User: This site on the molecular chaperone Tir from Trinickia combines a nonpolar helical face with charged side chains and exposed backbone. How can an antibody Fv cover the greasy surface while satisfying the polar groups beside it?

Target sequence: MANPHYERVLTELSRVLGFTDTHALATGGRIKAGDHIITFIHDEEIDQHHVSVYVDLGKPSSNEKRAFELLLKINFELDASGRGTLSLHPETGHAFYSFKYPLNDVASGQSLLDNLARAVADVAVEGAAAAA

Starting Fv: VH: QVQLQQSAAELARPGASVKMSCKASGYDFTTGGMHWVKQRPGQGLEWIGYIKPANGNTEYNQNFKDKTTLTADKSSSTAYMQLNSLTSEDSAVYYCARPGLVQGDNYWGQGTLVTVSA VL: DIVLTQSPASLAVSLGQRATISCRASESVTDENITFLNWFQQTPGQPPKLLIYGGSNLASGVPARFSGSGSGTDFSLNIHPMEEDDTAMYFCQQDLDNRWTFGGGTKLEIK

Backbone model:
């Protein structure tokens, strides 16, 4: 069953961002925020209660062993604090930070934006950006 | 509130070097990149390059690769641009800029005027 | 690097009329759902100010008389109705892969 809050929250986010087409994000799922590409994924077959938010951190540094080691160490801290996850995109090799945002009655476009802004500003995510 | 405060105007002779600064406040300096842009009097905007303060990685416009050096100091939240081997063609206003994180905001410093005269 | 060709270089428009400025990219500035084409306004002695981002989205605090449109490689900035304060230089800019290029600029004046 589709989560009734998905389209609402993404439409609200589009309005907060100032999009002229307020439905674009709910159908397109991607924005550029600063120098980061952000992807929103909602698959009701897999997780009907959340939208997954993926922050593209860019290509890892040319010293891949050191970069991957740093990403894994930061990921340990993120797991310990109950925050998001670091990963590598299987095709592009870009590092990503991802988190889940709950789709419920108190969810809103502004709240999702606040969580995204916090994620982008997060010191742990900034350490991962340094590896990338 | 995000602010980019640039250093004062520079008067230099041909062949010299200048180093200008861009001090960031109101956000975490290590988020995203700091871009630099040149504008000669009465002319258009020319992208110089950017630096990622988090790791010091840089990207340059090919035309500026041998002219400029971009650096950043995380402890002072300050980005720097050095121009080398100055000529009259380097007389311009130089801006630092960063994209905003929300609502398509975009932040620019006030510009640093460089004047190169014999 | 992606070349942006802006036209006209200079434009004079009567108060209340429509101003249209064009920008053509040498290759597509759209990747999936994101258009990486922006418009800036610059008055003398001031840094550039963002007007339009992502092809058509209005930046914070920008009046609705500014609008952006276009697809693929061809883009337009429209100002309607033209007001006194709109006398400025206008630049298109692309930020694909965080590498920037700018159009050559358009000087817009009141006729």
């Amino acid at each position: 069953m589709a989560n009734p809050h998905y389209e609402r929250v993404l439409t609200e986010l589009s309005r907060v961002l100032g999009f002229t087409d307020t439905h674009a994000l709910a159908t397109g799922g991607r924005i550029k925020a600063g120098d980061h590409i952000i992807t929103f994924i909602h698959d009701e077959e897999i997780d009907q209660h959340h939208v997954s938010v993926y922050v593209d951190l860019g290509k890892p540094s040319s010293n891949e062993k050191r970069a991957f080691e740093l990403l894994l160490k930061i990921n340990f801290e993120l797991d310990a604090s109950g925050r998001g996850t670091l990963s590598l995109h299987p095709e592009t090799g870009h590092a990503f930070y991802s988190f889940k945002y709950p789709l419920n009655d108190v969810a809103s476009g502004q709240s999702l934006l606040d969580n995204l802004a916090r994620a982008v500003a997060d010191v742990a995510v900034e350490g991962a950006a340094a590896a990338a | 509130q995000v602010q980019l405060q640039q250093s004062a105007a520079e008067l230099a002779r041909p062949g010299a070097s200048v180093k200008m600064s861009c001090k960031a406040s109101g956000y975490d300096f290590t988020t995203g990149g700091m871009h630099w842009v040149k504008q000669r009097p009465g002319q258009g905007l020319e992208w110089i390059g950017y630096i990622k303060p988090a790791n010091g990685n840089t990207e340059y416009n090919q035309n500026f690769k041998d002219k400029t050096t971009l650096t950043a100091d995380k402890s002072s939240s300050t980005a720097y641009m050095q121009l080398n081997s100055l000529t009259s063609e380097d007389s311009a206003v130089y801006y630092c800029a960063r994209p905003g994180l929300v609502q398509g905001d975009n932040y620019w410093g006030q510009g640093t005027l460089v004047t190169v005269s014999a | 690097d992606i070349v942006l060709t802006q036209s006209p270089a200079s434009l004079a428009v009567s108060l209340g009329q429509r101003a249209t400025i064009s920008c053509r990219a040498s290759e597509s500035v759209t990747d999936e759902n994101i258009t990486f084409l922006n418009w800036f306004q610059q008055t003398p002695g001031q840094p550039p100010k963002l007007l339009i981002y992502g092809g058509s989205n209005l930046a914070s605090g920008v009046p609705a008389r500014f609008s952006g449109s276009g697809s693929g490689t061809d883009f337009s900035l429209n100002i309607h109705p033209m007001e006194e304060d709109d006398t400025a230089m206008y630049f298109c800019q692309q930020d694909l892969d965080n590498r920037w290029t700018f159009g050559g600029g358009t000087k817009l004046e009141i006729k």

Advisor: Comparing each mutant with the reference, the best design so far, offers clues. All structures and binding outcomes here are computational estimates, and none has been measured. Binder residues carry HC or LC for heavy or light chain, and unprefixed residues are the target's. Numbering is sequential along each chain.

User: LC N33 in CDR-L1 rests against G28, while LC N98 in CDR-L3 hydrogen-bonds to K32 and the D35 backbone. Is LC N33->D + LC N98->D harmful or helpful to the complex?

Advisor: Very harmful, by prediction, and the mutant has no reliable bound arrangement. A carboxylate beside D35 may be repelled, though the two mutations cannot be judged separately.

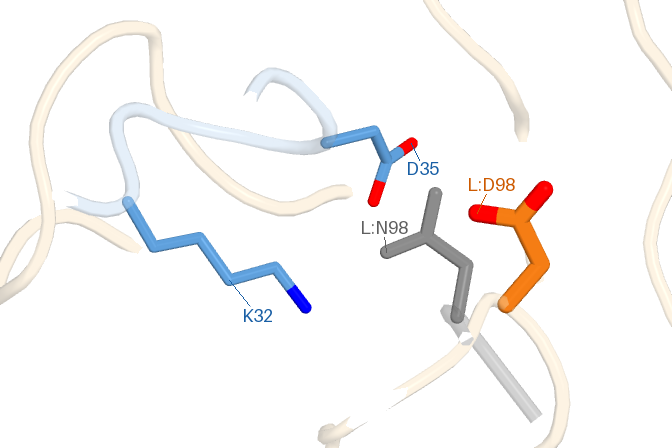
LC N98->D near K32 and D35, with the mutant overlaid on the reference pose (old side chain gray, new orange, target residues blue). In every panel, a dashed line is a polar contact in that particular model; some don't hold up in repeat predictions, and the text doesn't count them.

User: LC E32 in CDR-L1 lies against R30 and forms a salt bridge with it. Report the expected outcome of LC E32->G.

Advisor: Likely impaired relative to the reference. Glycine makes no lasting contact, and LC I34 loses its packing against I31 and I37. New hydrogen bonds to G18 and T20 apparently cannot repay the lost packing and charge pair.

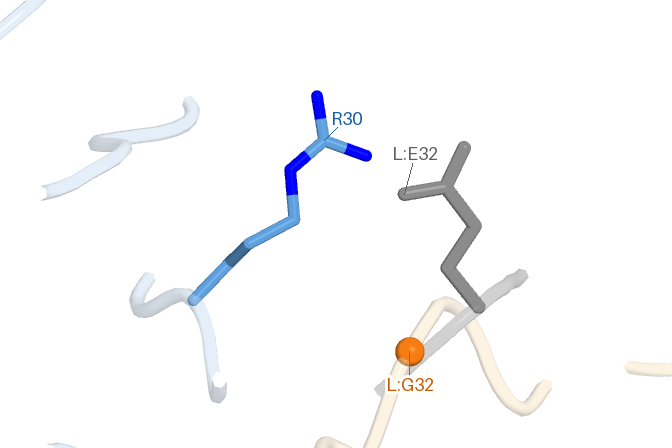
LC E32->G beside R30.

User: HC T30 in CDR-H1 grazes E126, and HC L101 in CDR-H3 contacts V120. Does HC T30->M + HC L101->F lose or gain affinity?

Advisor: It gains predicted affinity and becomes the reference. Methionine meets A124, while phenylalanine spreads across A33, L116, A117 and V120. The broad ring plausibly covers this nonpolar face better, although either mutation could contribute.

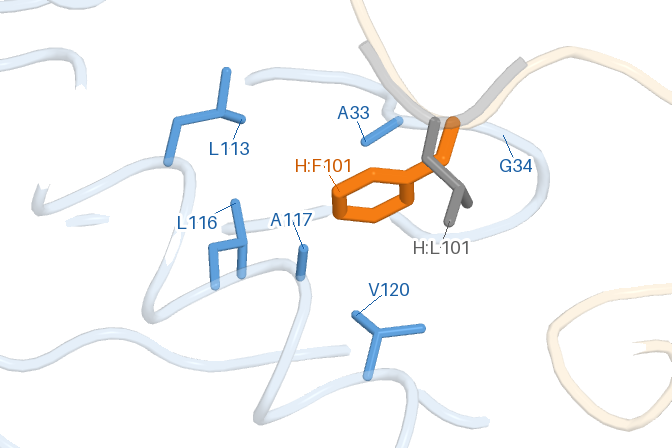
HC L101->F among A33, G34, L113, L116, A117 and V120.

User: HC M30 now contacts A124, and HC P99 in CDR-H3 sits against G34 and D35. Up, down or flat: how does HC M30->T + HC P99->R affect binding?

Advisor: Sharply down in the prediction, with no dependable pose. Threonine is compatible with the starting complex, so suspicion falls on arginine, which may crowd the target's turn or reshape the binder's loop.

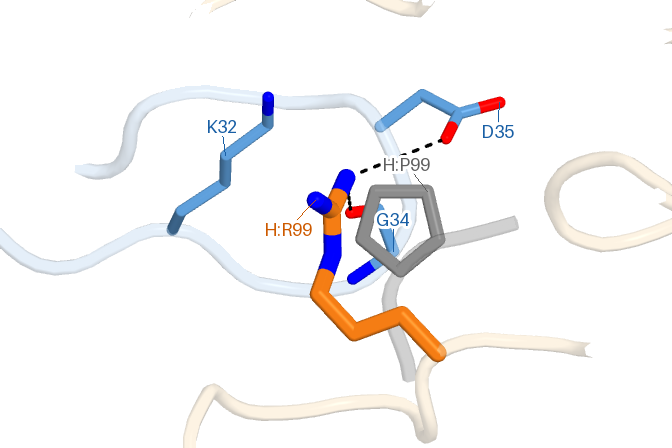
HC P99->R near K32, G34 and D35.

User: In this reference, LC E32 still pairs with R30. Is LC E32->G harmful or helpful here?

Advisor: Strongly harmful in the model. The salt bridge disappears, as do heavy-chain contacts with D35 and K59, suggesting that the disturbance spreads across the interface.

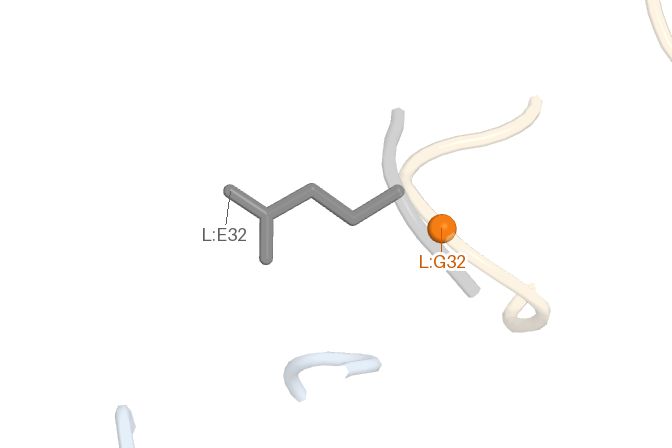
LC E32->G with the reference binder overlaid on the new pose and no target residue close enough to draw.

User: LC S56 in CDR-L2 hydrogen-bonds through its backbone to T20. What is the expected outcome of LC S56->N?

Advisor: Likely improved, and this becomes the reference. The backbone bond persists, while HC N57 switches its hydrogen bond from the backbone of K59 to that of A132. These contacts do not clearly explain the gain.

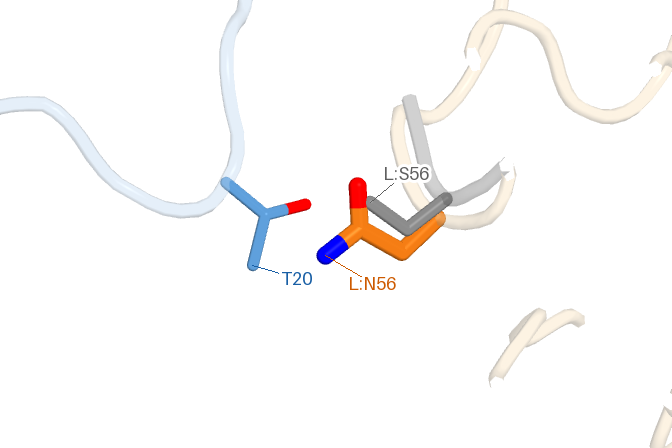
LC S56->N beside T20.

User: With LC N56 in place, LC E32 both touches R30 and pairs with its charge. Does LC E32->G now lose or gain affinity?

Advisor: It loses a great deal of predicted affinity. Glycine lets go of R30, and CDR-H2 loses contacts with A129 and A132. A new bond from LC N57 to T20 seems insufficient compensation.

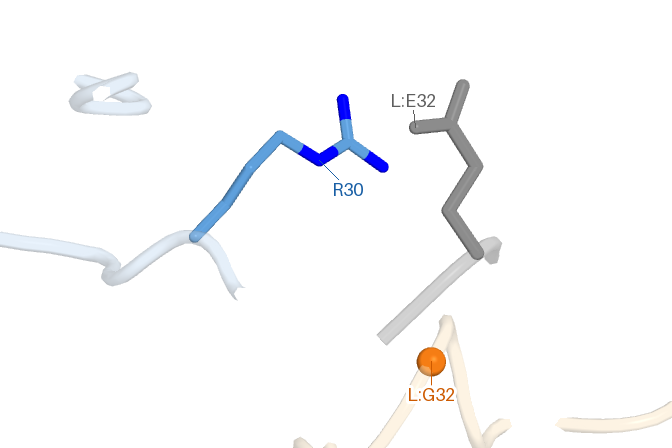
LC E32->G shown with R30.

User: Consider HC N106->D + LC E32->G + LC T35->I + LC G55->A, spanning CDR-H3, CDR-L1 and CDR-L2. Of the old residues, only LC E32 consistently touches the target, at R30. Is binding up, down or flat?

Advisor: Up, as computed, and all four mutations enter the reference. Glycine only brushes R30, but LC N33 now lies against that arginine and hydrogen-bonds to its backbone. The other three new residues make no stable contact. They may shape the loops so that this alternative grip replaces the salt bridge, but none can be credited individually.

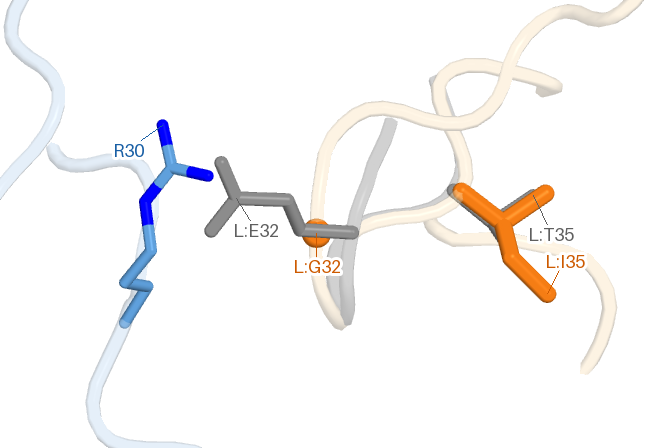
LC E32->G + LC T35->I shown with R30.

User: In CDR-H1, HC T31 skims H36, V120, A121 and A124, HC G32 grazes D35, and the HC G33 backbone bonds to D35. LC N56 bonds to T20. Is HC T31->S + HC G32->H + HC G33->A + LC N56->S harmful or helpful?

Advisor: Harmful, the prediction says. HC S31 contacts A121, but histidine finds no steady partner, and the hydrogen bonds to D35 and T20 vanish. CDR-H2 also loses contacts with L57, A129 and A132. Replacing both glycines may alter the loop's shape, though the reversal at LC 56 could also matter.

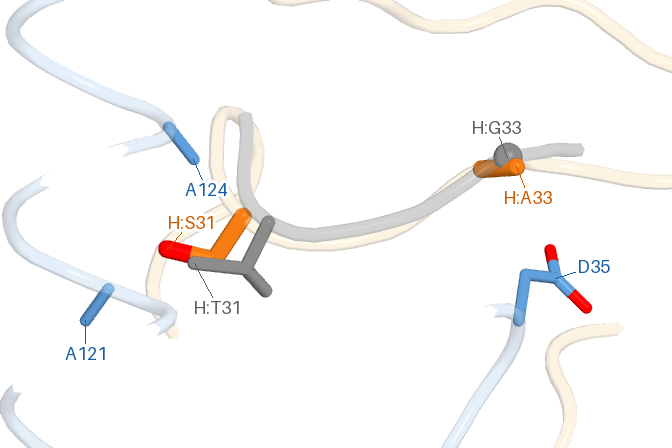
HC T31->S + HC G33->A with D35, A121 and A124.

User: LC N33 touches G28 and R30 and bonds to the R30 backbone. Report the expected outcome of LC N33->Y.

Advisor: Likely impaired. Tyrosine keeps only the G28 contact. Its bulky ring probably cannot place a polar group where the short amide meets the backbone.

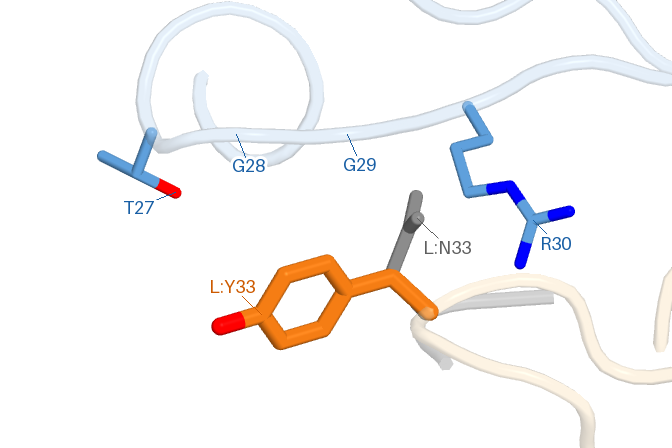
LC N33->Y beside T27, G28, G29 and R30.

User: HC A54 in CDR-H2 contacts A129. LC N57 in CDR-L2 leans on F19 and bonds to the backbone and side chain of T20. Does HC A54->L + LC N57->V lose or gain affinity?

Advisor: It loses modelled affinity. Leucine contacts A124 instead, valine meets G18, and neighboring light-chain contacts with F19 and T20 disappear. Valine's inability to replace the amide's hydrogen bonds is a plausible cause, though leucine may contribute.

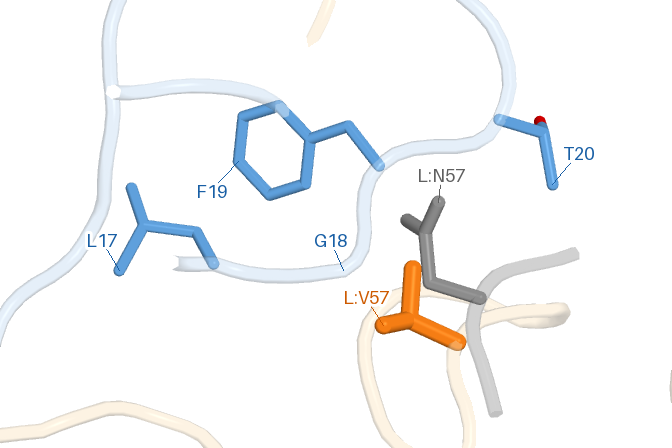
LC N57->V near L17, G18, F19 and T20.

User: HC K52 in CDR-H2 donates a hydrogen bond to the L57 backbone. Up, down or flat for HC K52->L?

Advisor: Far down, by prediction. Leucine has no lasting target contact, and HC A54 parts from A129. The position seems to need lysine's reach and its amino group, which suits an exposed carbonyl.

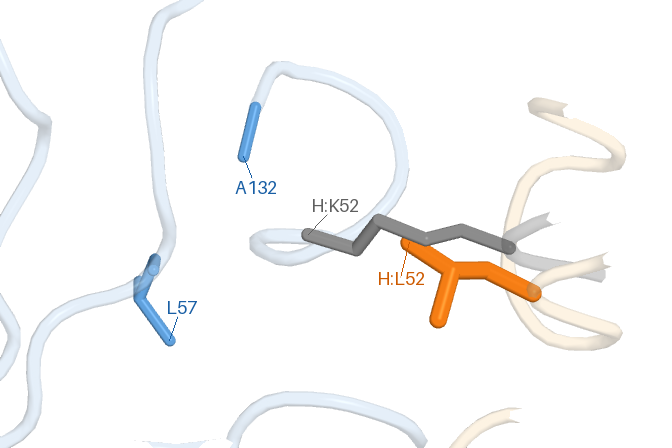
HC K52->L with L57 and A132.

User: Besides that lysine bond, the reference has HC F101 covering A33, L113, L116, A117 and V120 and bonding backbone to backbone with G34. Is HC K52->R + HC F101->L harmful or helpful?

Advisor: Predicted to be harmful. Arginine merely grazes L57, while leucine retains only A33 and A117. Conserving charge and hydrophobicity apparently does not conserve fit, but each mutation's share is unresolved.

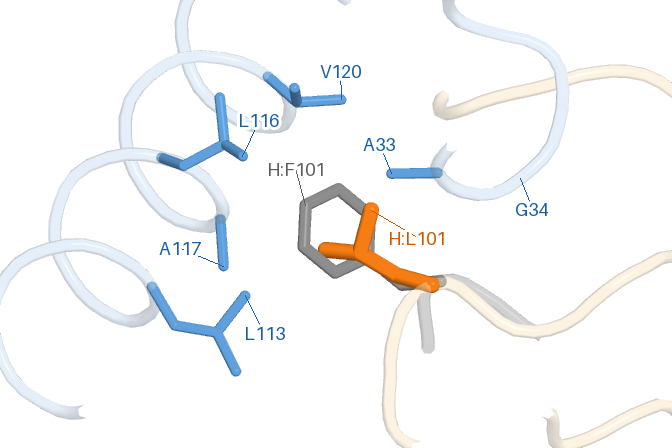
HC F101->L among A33, G34, L113, L116, A117 and V120.

User: HC M30 and HC T31 lightly touch the helix around A124, HC G33 bonds to D35, and HC P99 rests on G34. What is expected of HC M30->T + HC T31->S + HC G33->A + HC P99->Q?

Advisor: Likely impaired relative to the reference. Threonine and serine skim A124, alanine keeps the D35 bond, and glutamine adds one to K32. However, CDR-H2 loses contacts with L57, A129 and A132 while gaining A128, a shift that may outweigh the new bond.

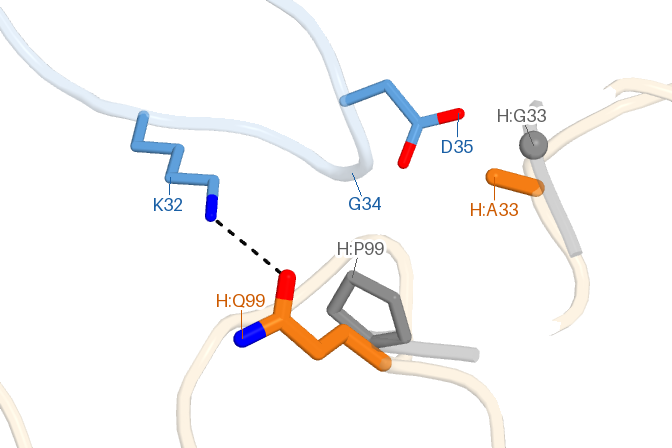
HC P99->Q + HC G33->A near K32, G34 and D35.

User: HC P99 contacts G34, and framework residue LC Y53 touches F19 and bonds to the L17 backbone. LC N56 bonds to T20, and LC N98 to K32 and the D35 backbone. Does HC P99->H + LC Y53->M + LC N56->Q + LC N98->D lose or gain affinity?

Advisor: It is predicted to lose heavily. Histidine still touches G34, but HC F101 loses its bond there. Methionine makes no stable contact, and glutamine touches T20 without the hydrogen bond. Aspartate forms a salt bridge with K32 yet sits close to D35, so repulsion probably compounds the lost bonds.

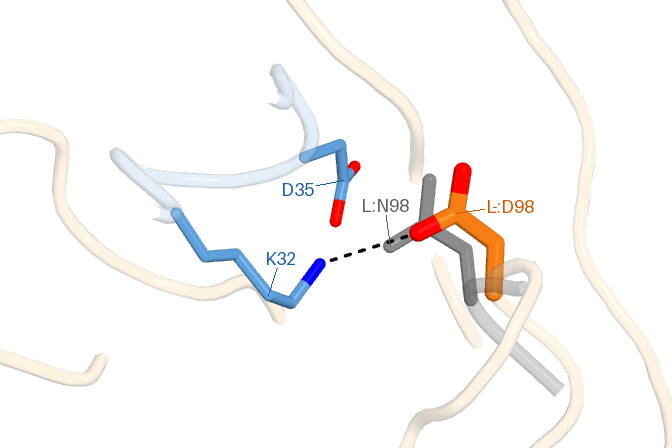
LC N98->D beside K32 and D35.

User: HC G104 in CDR-H3 has no consistent target contact. Does HC G104->S send binding up, down or leave it flat?

Advisor: Up in the prediction, so the mutation is kept. Serine just brushes L17, too little to explain much. It may steady the loop by restricting backbone freedom.

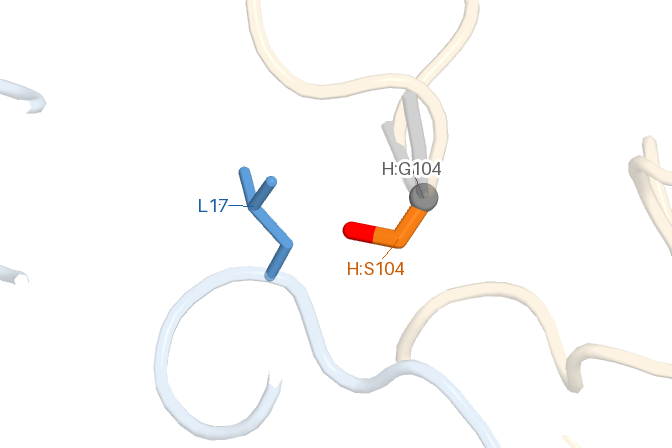
HC G104->S near L17.

User: Which design is best overall?

Advisor: This latest reference, whose predicted binding is far better than the start's, with a confidently modelled interface. It carries HC T30->M + HC L101->F + HC G104->S + HC N106->D + LC E32->G + LC T35->I + LC G55->A + LC S56->N.

Final Fv: VH: QVQLQQSAAELARPGASVKMSCKASGYDFMTGGMHWVKQRPGQGLEWIGYIKPANGNTEYNQNFKDKTTLTADKSSSTAYMQLNSLTSEDSAVYYCARPGFVQSDDYWGQGTLVTVSA VL: DIVLTQSPASLAVSLGQRATISCRASESVTDGNIIFLNWFQQTPGQPPKLLIYGANNLASGVPARFSGSGSGTDFSLNIHPMEEDDTAMYFCQQDLDNRWTFGGGTKLEIK

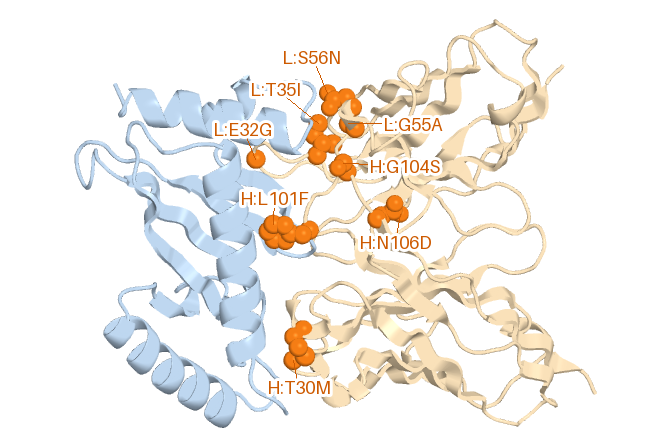
The whole final complex, with the target pale blue, the binder pale orange and side chains that differ from the start as orange spheres.

User: What does this target want from a binder?

Advisor: The predictions favor a broad aromatic side chain at HC 101 against the nonpolar helix, surrounded by polar groups that meet exposed backbone: lysine at HC 52 for L57, tyrosine at LC 53 for L17, and asparagines at LC 33, LC 57 and LC 98 for R30, T20 and D35. Of these, only HC 52 and LC 33 are tested alone. Single mutations also favor LC N56 and HC S104, for less evident reasons.

In the final model, LC I34 and LC F36 cover the strands around I37, while LC D31 and LC D95 pair with R30 and K32. Giving up LC E32 is tolerated only alongside other mutations, in a design where LC N33 takes hold of R30.

The predictions argue against trading the backbone-binding side chains for hydrophobic or bulkier ones. More tentatively, since the evidence comes from combined mutations, they favor keeping HC G32, HC G33 and HC P99 by the turn at G34 and D35, and avoiding an acid at LC 98, where attracting K32 also means approaching D35.